Side-chain swaps in an antibody Fv directed at Shewanella hanedai lysozyme

The starting design is an antibody Fv that sits against a mostly helical face of lysozyme from Shewanella hanedai, with heavy-chain loops over polar and charged groups and light-chain loops on a hydrophobic patch. All structures and binding effects described here are computed, and none has been measured.

Target sequence: MLIKHEGMVLKSYRCTAGKNTIGVGRNLDDAGISQEEALLLLANDIERLELRLTCRLPWIVKLPEPQQLVLLNMAFNLGVGGLLKFKNMLTALERQDIRSTQHEMLNSRWARQVGYRCDDLVKLVANKE

Starting design: VH: QVQLVQSGAEVKKPGASVKVSCKASGYTFTDYYISWVRQAPGQGIEWMGWIRPYNDNTNYAQKVQGRVTMTTDRSTSTAYMDLRSLRSDDTAVYYCARHPQLLHASSGSRYGMDVWGQGTTVTVSS VL: DVVMTQSPLSLPVTLGQPASISCRSSQSVEYFNGINMLNWFQQRPGQSPRRLIYKGSNRASGVPDRFSGSGSGTDFTLKISRVEAEDVGFYYCMQRSLSTITFGGGTKVEIK

The two are predicted to dock like this:
């Protein structure tokens, strides 16, 4: 009933009252989202990311789980497209050249922008358990 | 139908070894880890380790490190757990259970031990 | 290793009443941005464990909606909103870190 009357808009727009609005008439300026809604969005976003990652880089499902987590973390921050630009890192990781993988991670604009997050992921990528 | 079927019950003497099998069917064997756990009579569940059938990588719990070997036969989609130097406190029901990798082609299967074997009772007594 | 502590160890409940089981970990089981690698299992006598909840709060397929999980980080709760006779058995929490798996000590749910 509400969807029929309000419609469903999947990208934000300004309603006739000038408020940022999304979904089935949700006023983002006044109502925002709840914690439960934010966690649902996060779970959905991670699922989409995982599917796109495995589609674009099918070999990564064969990696040790810590290395999979490194790639998931990087893709969450950079987007899958941003991660794909790390061609030398990805090539090194596929062949399990951990030193080269770590070097490419540390020697990037991304590393300078995120600081300790990169350092944590560099340690994690060496973990083969 | 996704299924893990384990070998039958075993009675062993202290100092012997036991090898329990876990045959998988209904899914791609190399897409999931196989964990082994055990449950002593009247006790909770204790994790023993996992094996990744794709590459035979293993990780063993510290309590059994050095006494356990986990292997697979990909041609028969079967996992094995070999526990050596048996003691009376190894008497338990042993289970295999699958769990996905963190990243999986089907994201809905990435969570915990969703399929369990029926259990194998191993009794160690003199 | 991550130590998982469950309470209570025994939980007698009246049919139709709620039940609540606590699980605490010695360190955070969050692997990434609020996603907790915490699972709940039910084990009926003589049966293999059955998954109820994964990632802290997600109900597994075929699990009745009277079961719910909540919590984050180190503190988690399994709730049964209205206990039915079929809910009798043992309940275990389990963490899955990147390399290891640890179970809680278990909670026996029984009808009083």
């Amino acid at each position: 009933m509400l969807i029929k009357h309000e419609g469903m808009v999947l990208k934000s727009y300004r309603c006739t009252a000038g408020k940022n609005t999304i979904g089935v008439g949700r006023n983002l300026d006044d109502a925002g989202i709840s914690q439960e809604e934010a966690l649902l969005l996060l779970a959905n976003d991670i699922e989409r990311l995982e599917l796109r990652l495995t589609c674009r880089l099918p070999w990564i499902v064969k990696l040790p789980e810590p290395q999979q987590l490194v790639l998931l973390n990087m893709a969450f921050n950079l987007g899958v497209g941003g991660l794909l630009k790390f061609k030398n890192m990805l090539t090194a990781l596929e062949r399990q050249d951990i030193r080269s993988t770590q070097h490419e991670m540390l020697n990037s604009r991304w590393a300078r922008q995120v600081g300790y997050r990169c350092d944590d992921l560099v340690k994690l990528v060496a973990n083969k358990e | 139908q996704v299924q893990l079927v384990q070998s039958g019950a075993e009675v062993k003497k202290p100092g012997a070894s036991v090898k329990v099998s876990c045959k998988a069917s209904g899914y791609t064997f190399t897409d999931y880890y196989i964990s082994w756990v055990r449950q002593a009579p009247g006790q909770g569940i204790e994790w023993m380790g996992w094996i990744r059938p794709y590459n035979d990588n293993t990780n063993y719990a510290q309590k059994v490190q050095g006494r356990v070997t986990m292997t697979t036969d990909r041609s028969t989609s079967t996992a094995y757990m070999d526990l050596r130097s048996l003691r009376s406190d190894d008497t338990a029901v042993y289970y295999c259970a699958r769990h996905p990798q963190l990243l999986h082609a089907s994201s809905g299967s990435r969570y915990g031990m969703d399929v369990w074997g029926q259990g194998t009772t191993v009794t160690v007594s003199s | 290793d991550v130590v998982m502590t469950q309470s209570p160890l025994s939980l007698p409940v009246t049919l139709g009443q709620p039940a609540s089981i606590s699980c605490r970990s010695s360190q955070s089981v969050e692997y990434f941005n609020g996603i907790n690698m915490l699972n709940w299992f039910q084990q009926r006598p003589g049966q293999s464990p059955r998954r109820l909840i994964y990632k802290g709060s997600n109900r597994a397929s075929g699990v009745p909606d009277r079961f719910s999980g909540s919590g984050s980080g180190t503190d988690f709760t399994l709730k049964i909103s209205r206990v039915e006779a079929e809910d009798v058995g043992f309940y275990y929490c389990m963490q899955r870190s990147l390399s290891t798996i640890t179970f809680g000590g278990g909670t026996k749910v029984e009808i009083k």

Binder residues are marked HC (heavy chain) or LC (light chain) and numbered sequentially along each chain; unmarked residues belong to the target. At the centre, HC L102 and HC L103 of CDR-H3 hydrogen-bond through their backbones to E65 and Q68. HC R52 bonds to the backbone of V61, K62 and L63, while HC R110 and LC R96 form salt bridges with E50 and E65, respectively. LC F32 lies against I46, L69, L72, N73 and F76. Each variant is built on and compared with the working design, the best so far.

The first variant combines HC Q101N with LC Y31F, and predicted affinity is about the same. The shorter amide in CDR-H3 turns a marginal contact into a hydrogen bond to the V61 backbone and rests on Q68, while the CDR-L1 ring draws back from L69. These effects may cancel, and neither swap is kept.

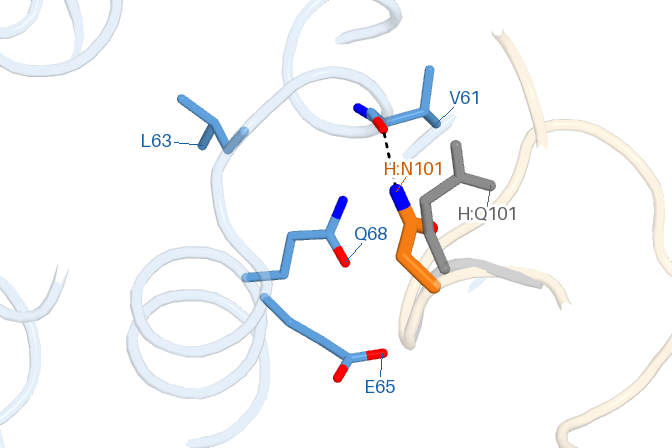
HC Q101N near V61, E65 and Q68, with the old side chain gray, the new one orange and target residues blue. The close-ups each come from a single predicted structure, whose polar contacts are dashed; some don't hold up in repeat predictions, and the text doesn't count them.

With HC Y54F and HC Q101Y, the modelled interaction gets weaker. Previously HC Y54 in CDR-H2 lay against K62, and HC Q101 grazed V61, E65 and Q68. The variant cannot be placed reliably on the target, so its contacts are unknown and any explanation is uncertain.

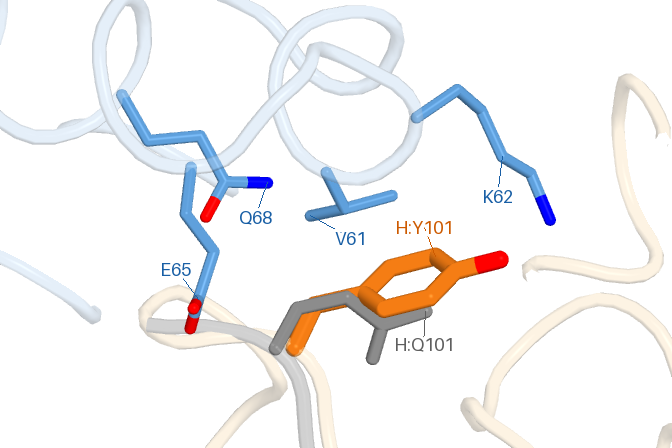
HC Q101Y with V61, K62, E65 and Q68.

Pairing HC R52Q with HC L102T lowers predicted affinity, again without a trustworthy binding geometry. Glutamine lacks the charge and reach of the arginine that bonded to the target backbone, and threonine offers less nonpolar surface than the leucine against E65, Q68 and L69. Either loss could matter.

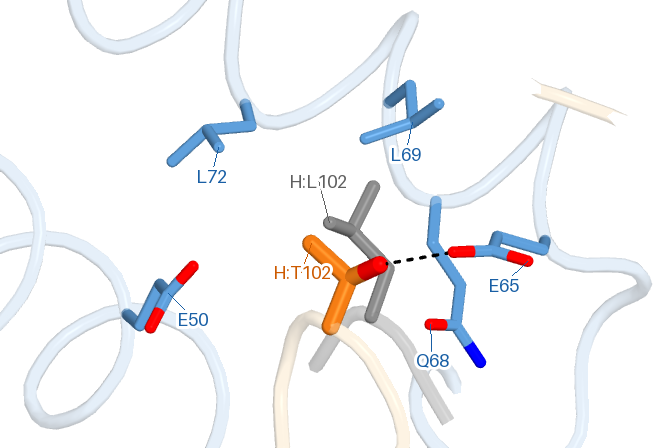
HC L102T among E65, Q68, L69 and neighbouring target residues.

HC H99R, HC S106G and LC Y31F together make the modelled interaction stronger. Where the CDR-H3 histidine had no stable contact, arginine forms a salt bridge with E65. HC G106 just brushes L51, LC F31 stays on L69, and HC Y33 gains contact with E129. The charge pair is a plausible contributor, though this variant does not isolate it. All three swaps enter the working design.

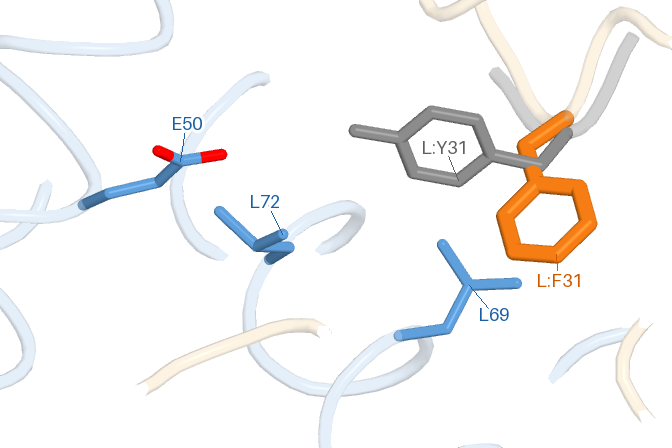
LC Y31F with E50, L69 and L72.

Predicted affinity is higher with HC H104G and LC N33I. The CDR-H3 glycine, like the histidine before it, only skims T54 and V61. In CDR-L1, an asparagine that had come to lie on F76 gives way to an isoleucine on L42, a reasonable nonpolar match. Hydrogen bonds also appear from HC N57 to the K128 backbone and from HC Y111 to E50. Both swaps are carried forward.

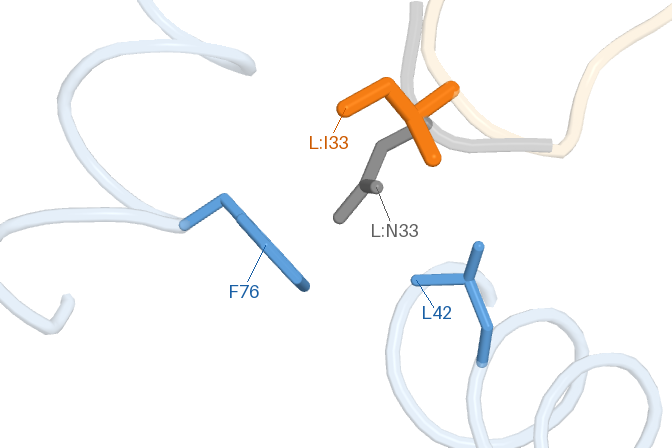
LC N33I with L42 and F76.

HC L102I with LC F32L leaves the modelled interaction essentially unchanged. Isoleucine keeps the backbone bond to E65 and the packing on E65 and L69, but leaves Q68. The light-chain leucine retains only N73 from the broad patch that phenylalanine covered, while LC L98 gains L124. The contacts do not explain why these losses cost so little, and the working design stands.

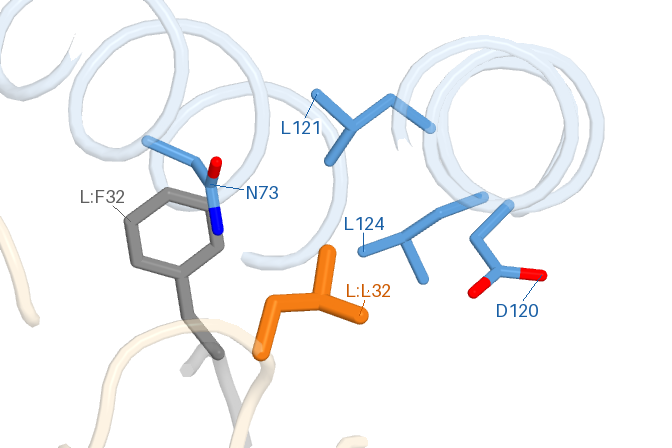
LC F32L with N73, D120, L121 and L124, the old binder laid onto the new pose.

For HC L103F with LC L98N, predicted affinity is much lower. Phenylalanine retains the leucine's contacts with E50, I60 and Q68 and adds L53, V61 and L72. The CDR-L3 asparagine, however, loses the hold on E65 and P66, and HC Y33 and LC F32 slip off E65 and I46, respectively. Crowding by the ring or loss of nonpolar packing could be responsible; extra contacts do not guarantee a better fit.

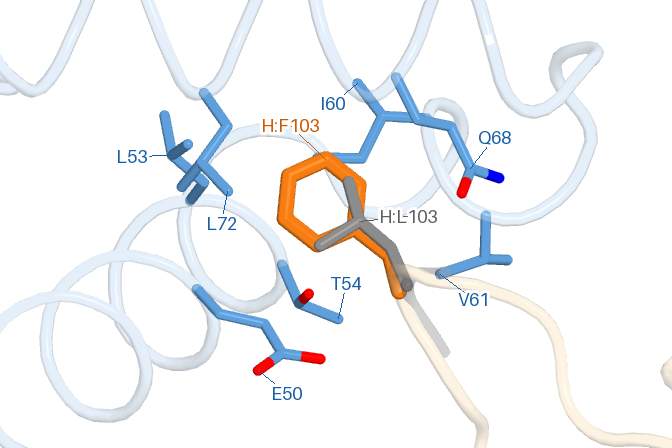
HC L103F among E50, L53, I60, V61, Q68 and L72.

HC L102R alone makes the modelled interaction much weaker. Arginine still touches E65 but gives up the backbone bond and the packing on Q68 and L69, and HC Q101 loses its bond to V61. Despite the nearby glutamates, this site appears to suit a compact hydrophobic side chain better than a long charged one.

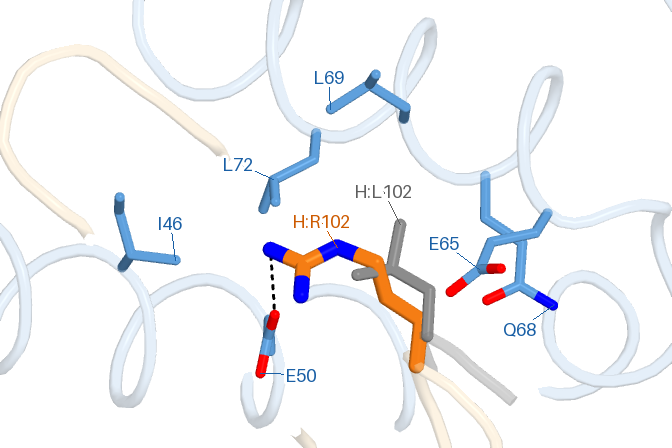
HC L102R with E50, E65, Q68, L69 and L72.

Combining HC Y33I, HC Y54V and LC V29L gives much lower predicted affinity. The CDR-H1 tyrosine had packed on E65 and E129 and hydrogen-bonded to the latter, whereas isoleucine scarcely reaches E65. HC V54 still meets K62, and LC position 29 remains out of steady contact. HC R52 also loses its bond to V61, suggesting that the smaller heavy-chain residues support the interface less well.

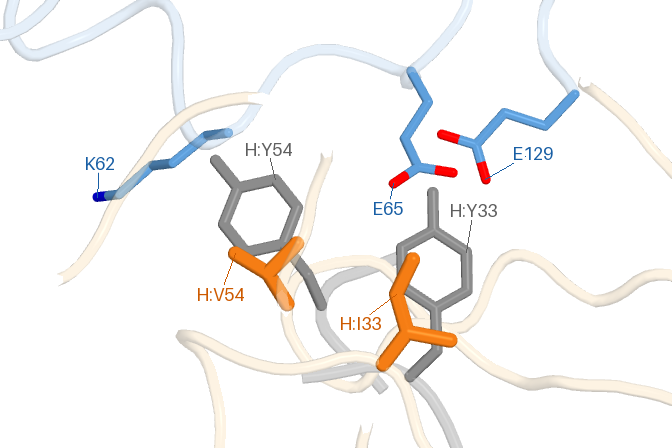
HC Y33I and HC Y54V with K62, E65 and E129.

The modelled interaction gets stronger with HC P100G and HC Q101N. Asparagine keeps the bond to the V61 backbone and exchanges packing on E65 for a hydrogen bond to Q68, although HC Y111 releases E50. Glycine contacts the target no more than proline did, but may let the loop settle differently. Since HC Q101N was earlier part of a neutral pair, context probably matters. Both swaps join the working design.

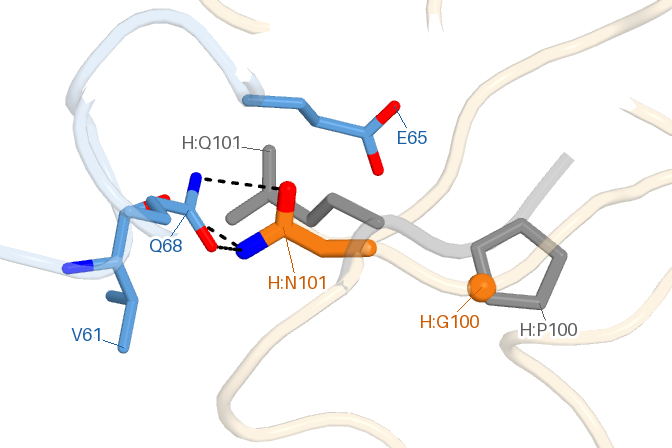
HC Q101N and HC P100G beside V61, E65 and Q68.

With HC Y54R, HC L102R and LC K55R, predicted affinity is far lower. HC R102 forms a salt bridge with E50 but loses the leucine's backbone bond to E65, and LC R55 in CDR-L2 pairs with E47. HC R54 places a positive charge beside K62, where tyrosine was neutral, and the bonds from HC R52 to V61 and HC N101 to Q68 disappear. The new bridges seem unable to offset the repulsion and disruption.

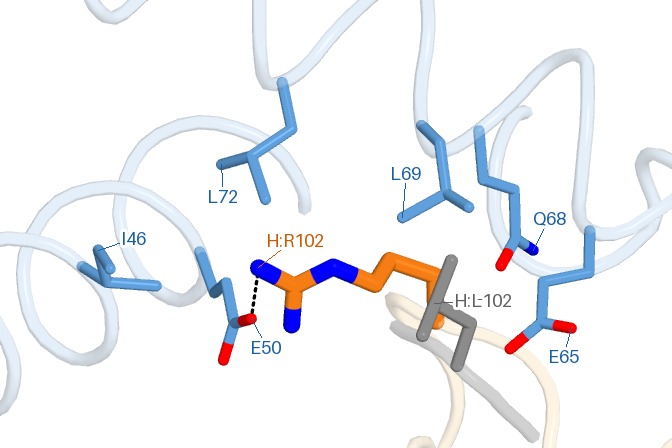
HC L102R with E50, E65, Q68, L69 and L72.

HC Y33F makes little difference to predicted affinity and is not retained. The ring still lies on E65, the hydrogen bond to E129 goes with the hydroxyl, and HC R52 moves against E129. The hydroxyl therefore appears dispensable.

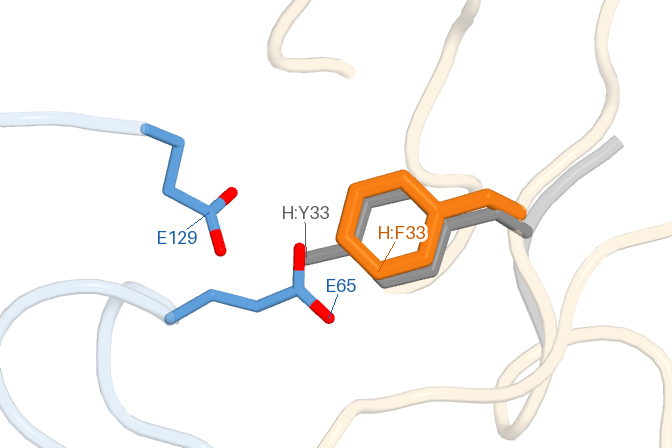
HC Y33F with E65 and E129.

Introducing HC Y33H and HC G100H weakens the modelled interaction. HC H33 packs on E65 without the bond to E129, HC H100 adds bulk but no real contact, and LC L98 loses E65. Because phenylalanine managed without that bond, the smaller polar ring or the loss of glycine is a likelier cause.

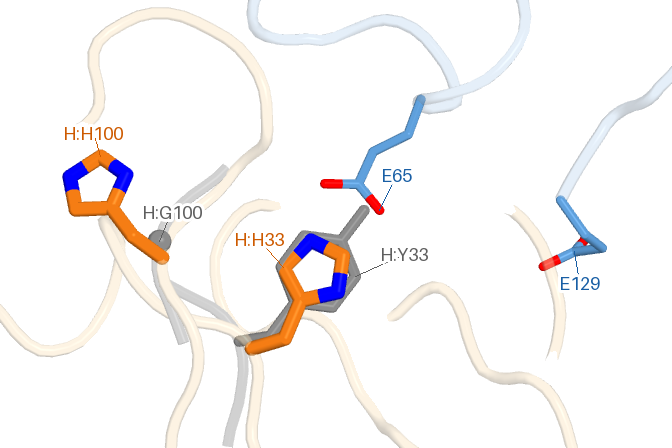
HC Y33H and HC G100H with E65 and E129.

Predicted affinity is much lower for HC D31W, HC W50H and HC G100K. Tryptophan abolishes a CDR-H1 salt bridge with K62 and supplies no lasting contact. HC H50 and HC K100 remain as peripheral to E129 and E65 as their predecessors. HC L102 gains a backbone bond to Q68, but HC N101 loses its bond there. The missing charge pair and an altered CDR-H3 may both contribute.

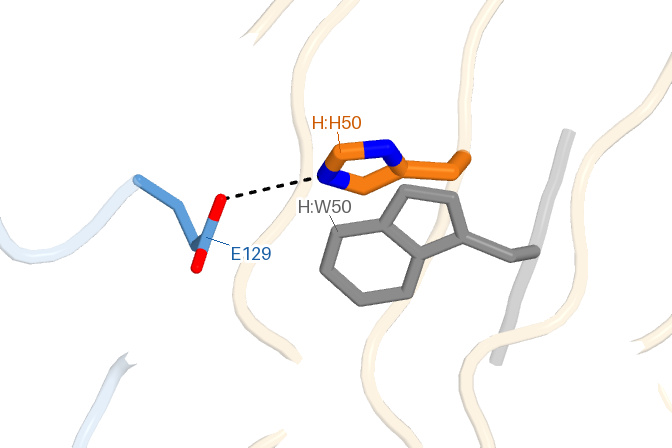
HC W50H beside E129.

HC N101Q with LC F32M leaves predicted affinity roughly level. Glutamine makes the same bonds to V61 and Q68 and also touches E65. Methionine covers L72, N73 and F76 as phenylalanine did, trading I46 for L69. Both sites seem to accept similar chemistry in a different shape, and the working design is unchanged.

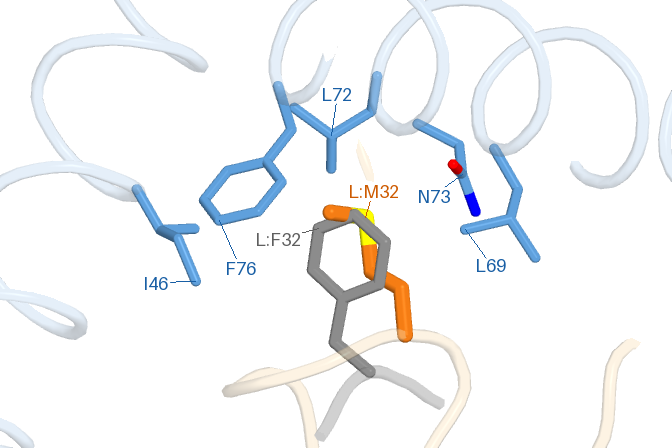
LC F32M with I46, L69, L72, N73 and F76.

On its own, HC R99S makes the modelled interaction weaker. Serine is short and uncharged, so the salt bridge with E65 vanishes, and HC N101 also loses its bond to Q68. This supports a real contribution from the arginine in the model.

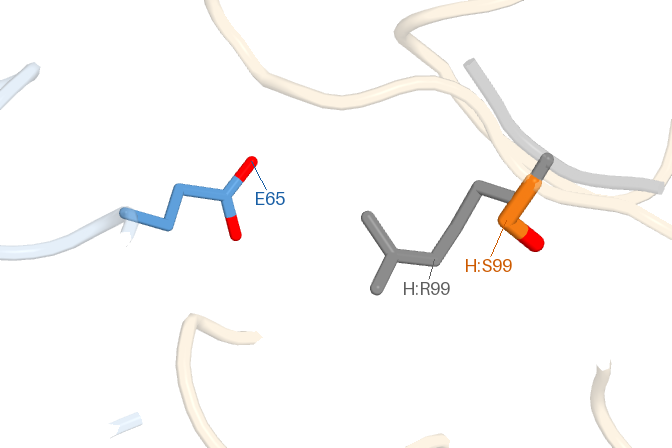
HC R99S with E65.

HC S109D gives higher predicted affinity and is kept. Neither serine nor aspartate at this CDR-H3 position makes steady contact with the target, so direct contacts do not explain the gain. An effect on loop conformation or charge balance is possible.

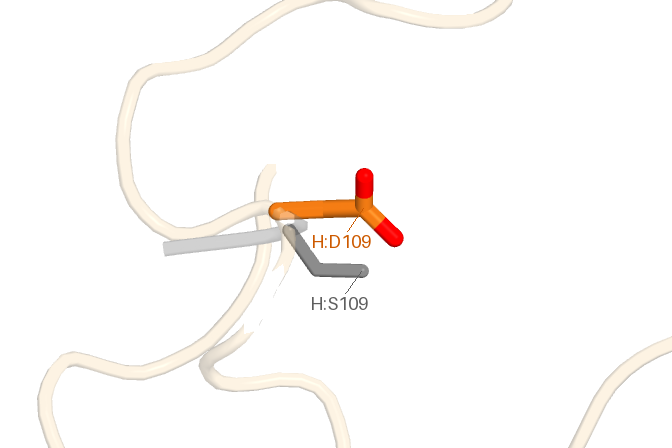
HC S109D, with no target residue close enough to be drawn.

The best design overall carries HC H99R, HC P100G, HC Q101N, HC H104G, HC S106G, HC S109D, LC Y31F and LC N33I. Its predicted affinity is much higher than that of the start, and its interface is modelled with confidence.

Final design: VH: QVQLVQSGAEVKKPGASVKVSCKASGYTFTDYYISWVRQAPGQGIEWMGWIRPYNDNTNYAQKVQGRVTMTTDRSTSTAYMDLRSLRSDDTAVYYCARRGNLLGAGSGDRYGMDVWGQGTTVTVSS VL: DVVMTQSPLSLPVTLGQPASISCRSSQSVEFFIGINMLNWFQQRPGQSPRRLIYKGSNRASGVPDRFSGSGSGTDFTLKISRVEAEDVGFYYCMQRSLSTITFGGGTKVEIK

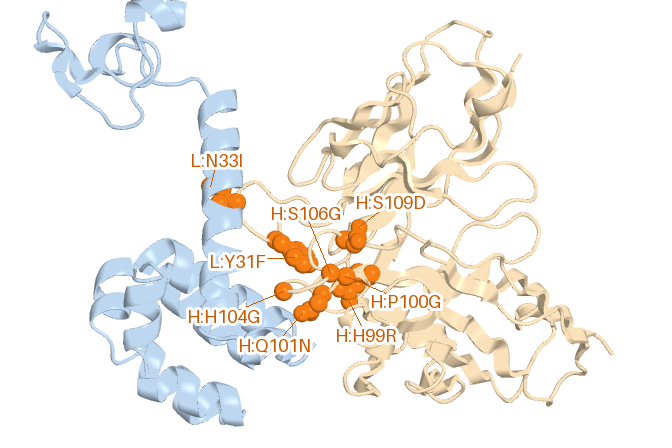
The final complex, with the target pale blue, the binder pale orange and side chains that differ from the start as orange spheres.

Against this target, the predictions favor a binder organized around E65 and Q68. Arginine at HC 99 joins LC R96 in pairing with E65, an amide at HC 101 bonds to V61 and Q68, and a compact hydrophobic residue at HC 102 packs beside them. The better designs also retain HC R52 against the target backbone, HC R110 at E50, leucines at HC 103 and LC 98, and a tyrosine at HC 33, where phenylalanine does about as well. Nonpolar side chains at LC 32 and LC 33 suit the patch running from L42 to F76. Glycines at HC 100, 104 and 106 accompany predicted gains, though none was tested alone, and aspartate is favored at HC 109.

The predictions argue most clearly against arginine at HC 102 and against losing the arginine at HC 99. Less certainly, because these swaps came in combination, they disfavor a positive charge or the loss of an acid beside K62, extra bulk at HC 100 or HC 103, isoleucine or histidine at HC 33, and a polar residue at LC 98.